# Side-chain replacements in a minibinder for an HDOD domain-containing protein

The target is an HDOD domain-containing protein from Gammaproteobacteria.

Target sequence: MAIDATEVPDLVEQMPAFPQGVTKVLDLASRPDCAPKALVQVIEHDPVMTMKVLKLVNSAYFGLSRPINSINHGVVYVGINTIKNLALSIAAIGMLPKSNKAGLDMNQFLAHSLGVASVAKLLATHLGVPDKDATDFFVAGLLHDFGKVVLAQFKSDEFRLCLDQAAEQERSLHEVELESQGISHDEIGGRLAEVWKLPPALAHAIHHHHHPEHGAEDLGDGMCEAVFAANQIVRTLGFGDAGNPVIAEFPPLVSERFGNDLSGLMSVLGDLSGEMEKARLFTQL

Starting binder sequence: MRRRRRRRRRRISSLLTRRQRRRLRRHVRQVLRQYRKARRRGWSRSKARRTFRNALIRFFADYLGLDDDEIEELLEEFEDELADF

Structure prediction before any mutation:
């Protein structure tokens, strides 16, 4: 049974809302003069979130010489935008279901999403994006496939058919989704990002991550291209599995942005085992 | 003298589930395709081999949970497919 595009708002509304603290963090961070103290206080009112943020800041992911014991000190060492994006990432991971009836392996899905997040952040550095903004690329990579969670939870029979057909025929999952159901997970993910009130650059990257050329405006300084490229790299490495069995060629826009095709970009980046180790730290929360 | 046990032991691939074997075969084909593309674009054999063989090794370790000895045995099982490396 095909999915009617008019159903999508209702489908995304069935997803859990972010915890109120994370919603407040997003609201505060959207203000031109975000006050670090206000954001710190919101996070500190959630002891579980605080513990998880500090665990990540003190982990090998950031490589600090001494452990820190407060969110305020975390802001000093890694910056307010990074702390915001860690809180957002932790909340998003915490919202993932443990299982579904579509057969999407949630452990493999999370591994794939974290791999793409880590590689997209690395690609931001390659593009010259300032460190304070590079974690936006991480969040875009982490969230890019969350439309699949909507399908796996609320259209599980339809999505199972898509997953099976993509695997059997070795076809791109989003193409199978469009052909058999009339809508793809990237469009659903883009609408979810809007409901979650994510910044426009993140929502755009999520919506267009299979077709960077459809985003005519250069929002996010190459974020969409980075998520596209990170996907192909992560699939080549075999890190995780989110149901797309195809490693796609770089379209001209992506090749021009990075000055390389897929194999060339992987050669420039070198050994990515360290990046995959960093991605795994998020699963240990 | 240490004897190679591969010839007398069950193959590592036979210990995998059907889903793991299908994923394994698909991934090997896809990585080899990328290797061949790199070679056609003028990459040296050593550069291309280092890039794409390491990708296979990471997949064996991370997805299949294999240790170094098991990885070497699995690479030997694919010796014909990997002859171009």
């Amino acid at each position: 049974m095909a999915i009617d595009a008019t159903e999508v708002p209702d489908l995304v509304e069935q997803m859990p809302a972010f915890p109120q603290g994370v919603t407040k963090v997003l609201d505060l961070a959207s203000r031109p003069d975000c006050a670090p103290k206000a954001l710190v206080q919101v996070i500190e009112h959630d002891p579980v979130m605080t513990m998880k943020v500090l665990k990540l800041v003190n982990s090998a992911y950031f490589g600090l010489s001494r452990p820190i014991n407060s969110i305020n000190h975390g802001v000093v060492y890694v910056g307010i935008n990074t702390i915001k994006n860690l809180a957002l990432s932790i909340a998003a991971i915490g919202m993932l279901p443990k299982s579904n009836k579509a057969g999407l392996d949630m452990n493999q899905f999370l591994a794939h999403s974290l791999g793409v997040a880590s590689v997209a952040k690395l690609l931001a550095t390659h593009l010259g994006v300032p460190d304070k903004d590079a974690t936006d690329f991480f969040v875009a990579g982490l969230l890019h496939d969350f439309g699949k969670v909507v399908l796996a939870q609320f259209k599980s029979d339809e999505f199972r058919l898509c997953l099976d057909q993509a695997a059997e025929q070795e076809r791109s999952l989003h193409e199978v989704e469009l052909e058999s159901q009339g809508i793809s997970h990237d469009e659903i993910g883009g609408r979810l990002a809007e409901v979650w009130k994510l910044p426009p650059a993140l929502a755009h990257a999520i919506h267009h991550h299979h077709h960077p050329e459809h985003g005519a405006e250069d929002l996010g300084d190459g974020m969409c291209e980075a998520v596209f490229a990170a996907n192909q790299i992560v699939r080549t490495l075999g890190f995780g599995d989110a149901g797309n069995p195809v490693i796609a060629e770089f379209p001209p826009l992506v090749s021009e942005r990075f000055g390389n095709d897929l194999s060339g970009l992987m050669s420039v980046l070198g050994d990515l085992s360290g990046e995959m180790e960093k991605a795994r730290l998020f699963t240990q929360l | 003298m240490r004897r190679r046990r591969r010839r007398r032991r069950r193959r590592i691939s036979s210990l995998l589930t059907r889903r793991q074997r299908r994923r394994l075969r698909r991934h090997v084909r896809q990585v080899l395709r990328q290797y061949r593309k790199a070679r056609r674009r003028g990459w040296s054999r050593s550069k291309a081999r280092r890039t794409f063989r390491n990708a296979l090794i990471r997949f064996f370790a991370d997805y299949l949970g294999l240790d170094d000895d098991e990885i070497e045995e699995l690479l030997e099982e694919f010796e014909d497919e990997l002859a171009d490396f």

All structures and effects on binding are computed rather than measured, and reflect how a structure prediction model judges the interface.

## 1. R23K and Y63V

This mutant comes out behind the starting baseline in the prediction. It keeps a positive charge in binder helix 1 and removes an aromatic ring from helix 2. Neither design docks reliably, so contacts cannot explain the difference.

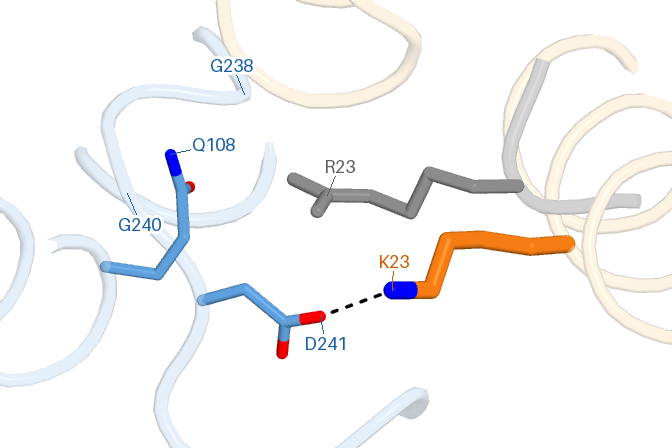
R23K, with the old side chain in gray, the new one in orange, and target Gln108, Gly238, Gly240 and Asp241 in blue. The close-ups each come from a single predicted structure, whose polar contacts are dashed; the description keeps to bonds found in a majority of the models.

## 2. F59Y

F59Y gives a poorer predicted binder. The replacement only adds a hydroxyl to a ring in helix 2, but with the binder's placement still uncertain, the cause is unclear.

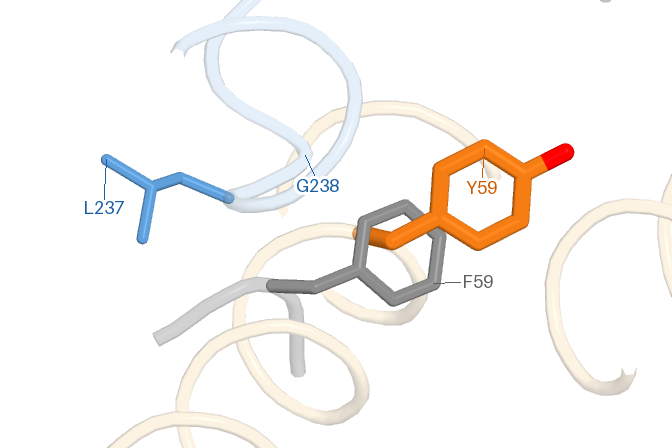
F59Y with target Leu237 and Gly238.

## 3. H27N and R41K

The pair underperforms in silico. In helix 1, an imidazole becomes a smaller amide and one basic side chain replaces another. There is no dependable binding geometry to interpret.

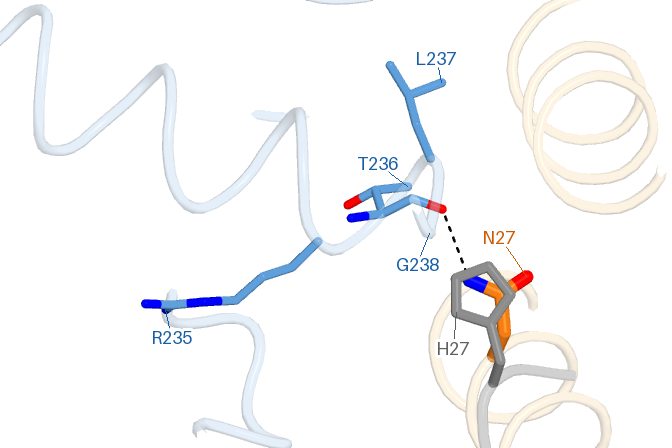
H27N with target Arg235, Thr236, Leu237 and Gly238.

## 4. R41K

Alone, R41K leaves the prediction about level and the docking unresolved, so the baseline stands. This points to H27N as the likely liability in the previous mutant.

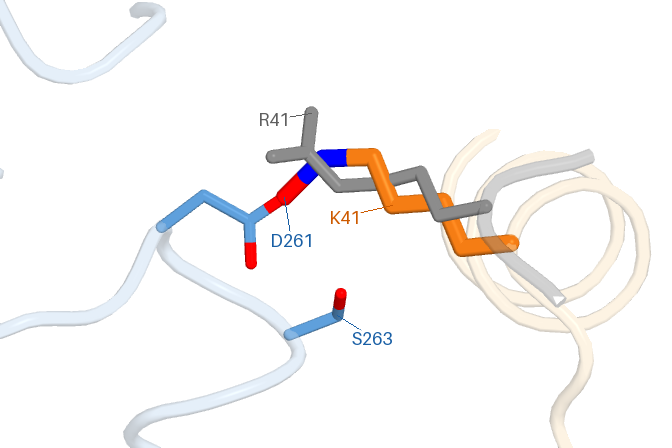
R41K with target Asp261 and Ser263.

## 5. Q34L

With Q34L, the modelled interaction gets much stronger. The binder now takes up a definite position, with its Leu34, in helix 1, resting against target Thr236, Leu262 and Ser263. Leucine probably suits this patch because it can meet the threonine methyl and the target leucine without burying a polar amide. This mutant becomes the baseline.

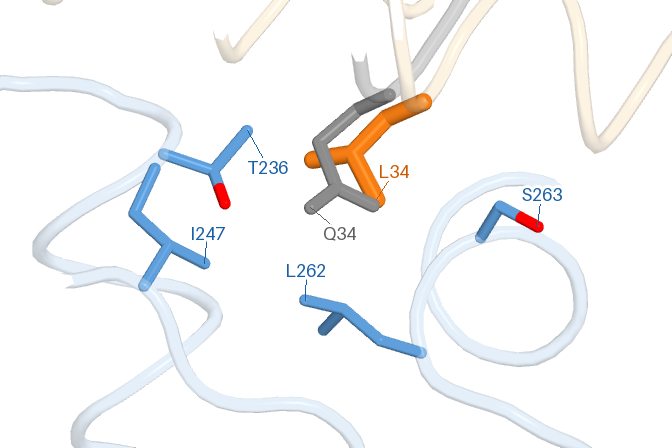
Q34L with target Thr236, Ile247, Leu262 and Ser263.

## 6. Q30L and F59E

This mutant falls far behind in the prediction. In the baseline, binder Gln30 hydrogen-bonds to the backbone of target Pro245 and lies against Ile247. Binder Phe59 covers target Gly238 and shares a main-chain hydrogen bond with Leu237. The mutant no longer docks reliably. A leucine side chain cannot hydrogen-bond, and glutamate puts a charge where a ring sat, so either could be responsible.

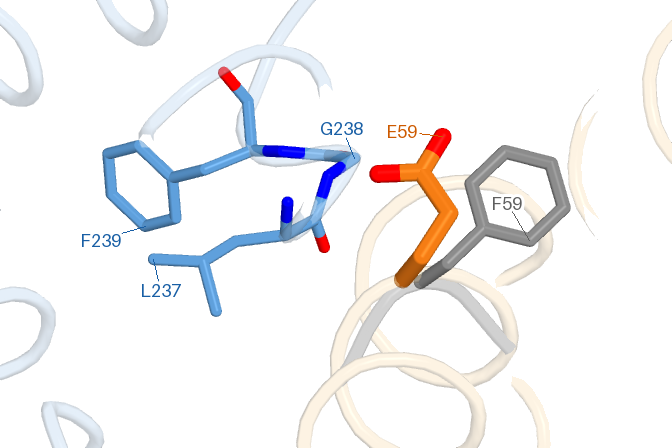
F59E, laid onto the earlier design's pose, with target Leu237, Gly238 and Phe239.

## 7. M1L and A55I

Together these make a far better predicted binder, and both enter the baseline. Binder residue 1 has no lasting target contact in either form. In helix 2, Ile55 meets target Thr236 and Leu237, as alanine did. Its larger hydrophobic side chain may fill that space better, although neither replacement is tested alone. The gain comes despite binder Trp43, Lys47 and Thr51 losing their packing against target Gly264, Ser267 and Met266, respectively.

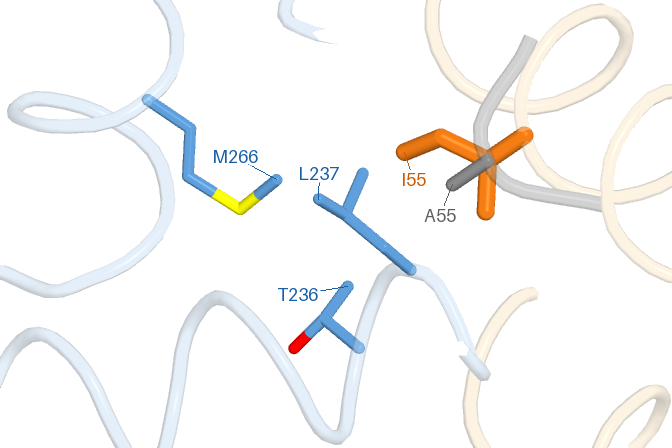
A55I with target Thr236, Leu237 and Met266.

## 8. R23L and F52L

The modelled interaction becomes much weaker, and the binder loses its defined placement. In the baseline, binder Arg23 forms a salt bridge with target Asp241 and a hydrogen bond to the Gly240 backbone, neither of which a leucine side chain can supply. Binder Phe52 only grazes target Ser263, but might support the binder's own fold, so the loss cannot be assigned to R23L alone.

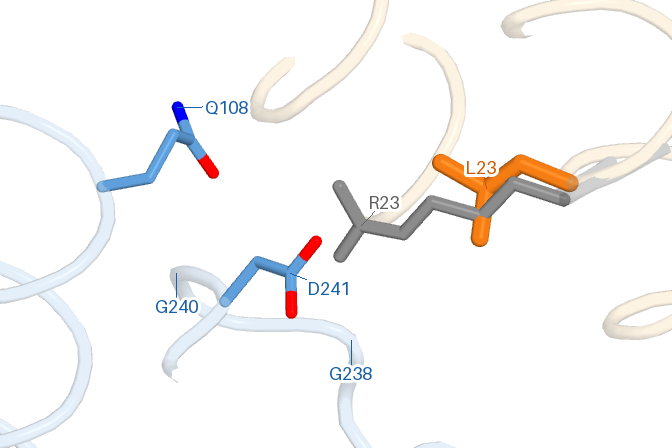
R23L, laid onto the earlier design's pose, with target Gln108, Gly238, Gly240 and Asp241.

## 9. R41K and R58F

This mutant outperforms the baseline in silico, and both replacements are carried forward. Binder Lys41 preserves the salt bridge to target Asp261. In helix 2, Arg58 lay against target Ser273 alone, whereas Phe58 also reaches the hydrophobic Leu237, Phe239 and Met276. Nearby, binder Ile55 gains target Met266, and binder Asp62 gains packing with Phe239 and a salt bridge to Arg280. Binder Lys47 loses a hydrogen bond to Ser267.

Covering this nonpolar patch with a ring is the likelier source of the gain, since R41K alone was neutral, albeit in a design without settled docking.

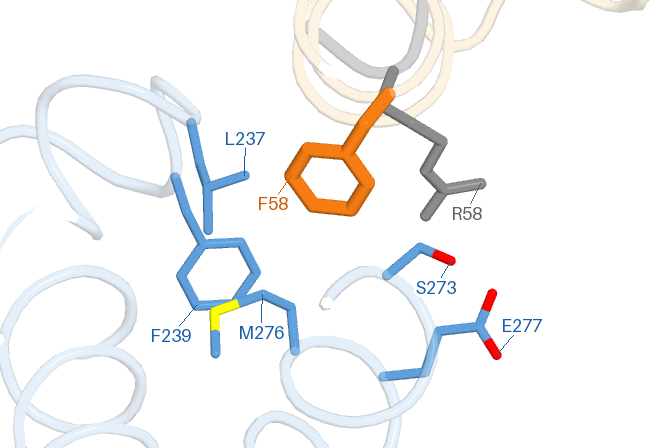
R58F with target Leu237, Phe239, Ser273, Met276 and Glu277.

## 10. H27L and L34Q

The result is a much poorer predicted binder. Binder His27 hydrogen-bonds to the backbone of target Thr236, while Leu27 merely brushes that region. Returning binder position 34 to glutamine loosens the packing against target Thr236 and Leu262, and binder Ile55 and Phe58 lose Met266 and Leu237, respectively. Undoing Q34L probably matters, given its earlier effect, but the share due to H27L is unknown.

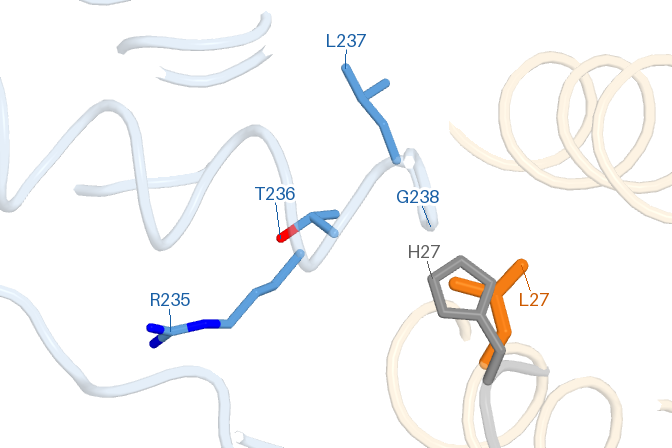
H27L with target Arg235, Thr236, Leu237 and Gly238.

## 11. T51S and F59N

These helix 2 replacements underperform by a wide margin in silico. Binder Ser51 gives up threonine's faint contact with target Ser267. Binder Asn59 hydrogen-bonds to the backbone of target Gly238 in place of the ring's packing, and binder His27 stops packing against Thr236. The new bond may be poor compensation for a flat ring over glycine, though T51S could contribute.

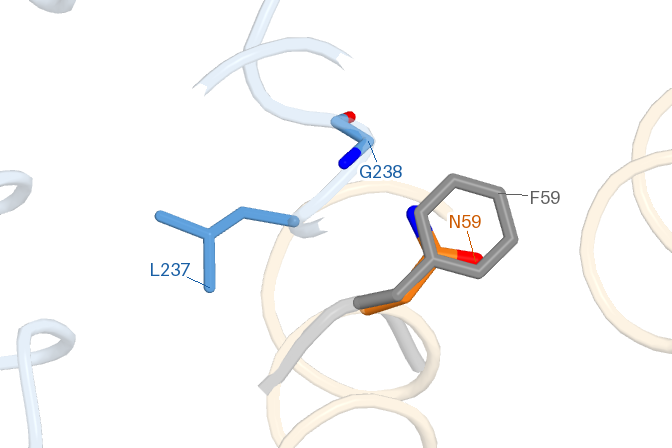
F59N with target Leu237 and Gly238.

## 12. R22V and F58M

Here the modelled interaction weakens. Binder Arg22 only skims target Ala167 and Glu168, and valine makes no persistent contact. Binder Met58 retains target Leu237, Ser273 and Met276 but trades Phe239 for Leu272. Binder Arg23 also exchanges its hydrogen bond to Gln108 for a salt bridge with Asp241. Losing the contact between aromatic residues is a plausible cost, but it cannot be separated from R22V.

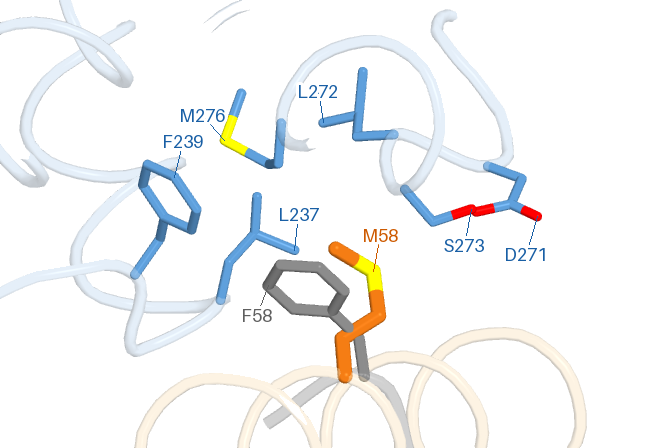
F58M with target Leu237, Phe239, Leu272, Ser273 and Met276.

## 13. R23K and V31A

The mutant comes out far behind in the prediction. Binder Arg23 hydrogen-bonds to target Gln108 and the backbones of Gly238 and Gly240. Lysine pairs with Asp241 but keeps only the Gly240 bond, suggesting that arginine's branched guanidinium offers more than charge. Binder Ala31 loses valine's light touch on target Thr236, and binder Leu34 parts from Leu262, so looser packing may share the blame.

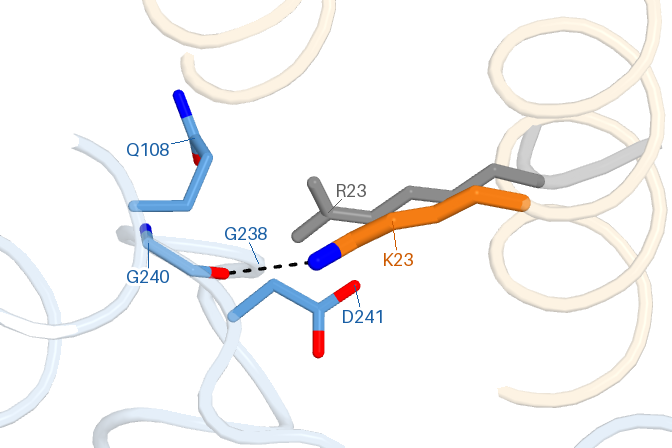
R23K with target Gln108, Gly238, Gly240 and Asp241.

## 14. V31E

V31E yields a poorer predicted binder. Like valine, glutamate makes only marginal contact with target Thr236, yet binder His27, Leu34 and Ile55 lose packing against target Thr236, Leu262 and Met266, respectively. A charge beside this largely nonpolar cluster appears to unsettle its neighbours.

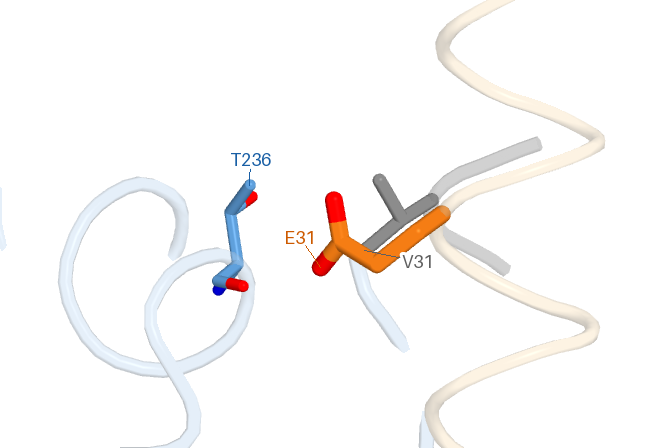
V31E with target Thr236.

## 15. K47T and F58Y

This pair underperforms the baseline in silico. Binder Thr47 loses lysine's glancing contact with target Ser267. Binder Tyr58 keeps all of phenylalanine's partners, but binder Ile55 loses Met266 and Asp62 loses Phe239. The added hydroxyl may shift helix 2 against the target, though an effect of K47T is not excluded.

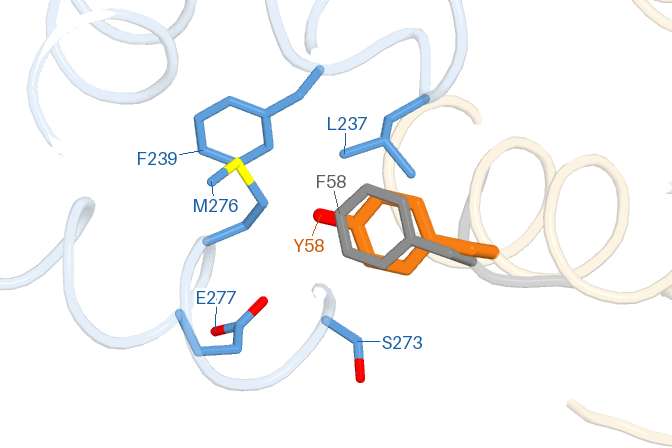
F58Y with target Leu237, Phe239, Ser273, Met276 and Glu277.

## What the target wants from a binder

The best design is mutant 9, which carries M1L, Q34L, R41K, A55I and R58F. It is a far better predicted binder than the start, with a confidently modelled interface.

Final binder sequence: LRRRRRRRRRRISSLLTRRQRRRLRRHVRQVLRLYRKARRKGWSRSKARRTFRNILIFFFADYLGLDDDEIEELLEEFEDELADF

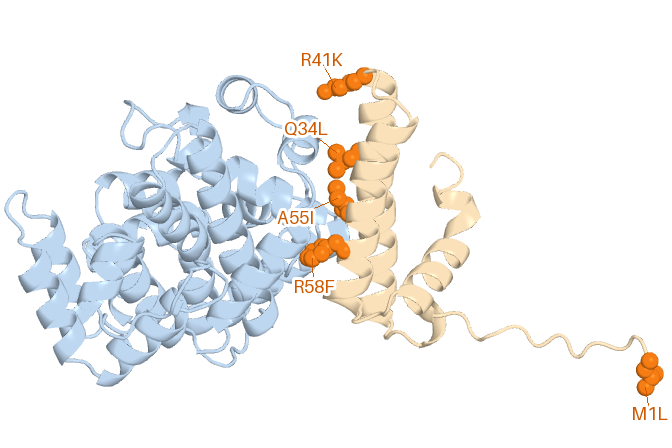
The final complex, with the target in pale blue, the binder in pale orange and side chains that differ from the start as orange spheres.

The predictions favor hydrophobic side chains from both binder helices around target residues 236 to 239. Leucine at binder position 34, against target Thr236 and Leu262, has the most direct support. Paired replacements also favor isoleucine at 55 and phenylalanine at 58, the latter facing target Leu237, Phe239 and Met276. Phenylalanine at 59 covers target Gly238, and valine at 31 seems to support the surrounding packing.

Around this core, the favored design is polar. Binder Arg23, His27 and Gln30 hydrogen-bond to the target backbone. Binder Arg29, Lys37, Lys41 and Asp62 form salt bridges with target Glu170, Glu249, Asp261 and Arg280, respectively, although the need for these charges is untested.

The predictions disfavor glutamine at binder position 34, glutamate at 31 and tyrosine at 59. Mutants that replace Arg23, His27, Gln30 or Phe58, or put other polar residues at 59, also fall behind, though each carries a second replacement that may share the cost.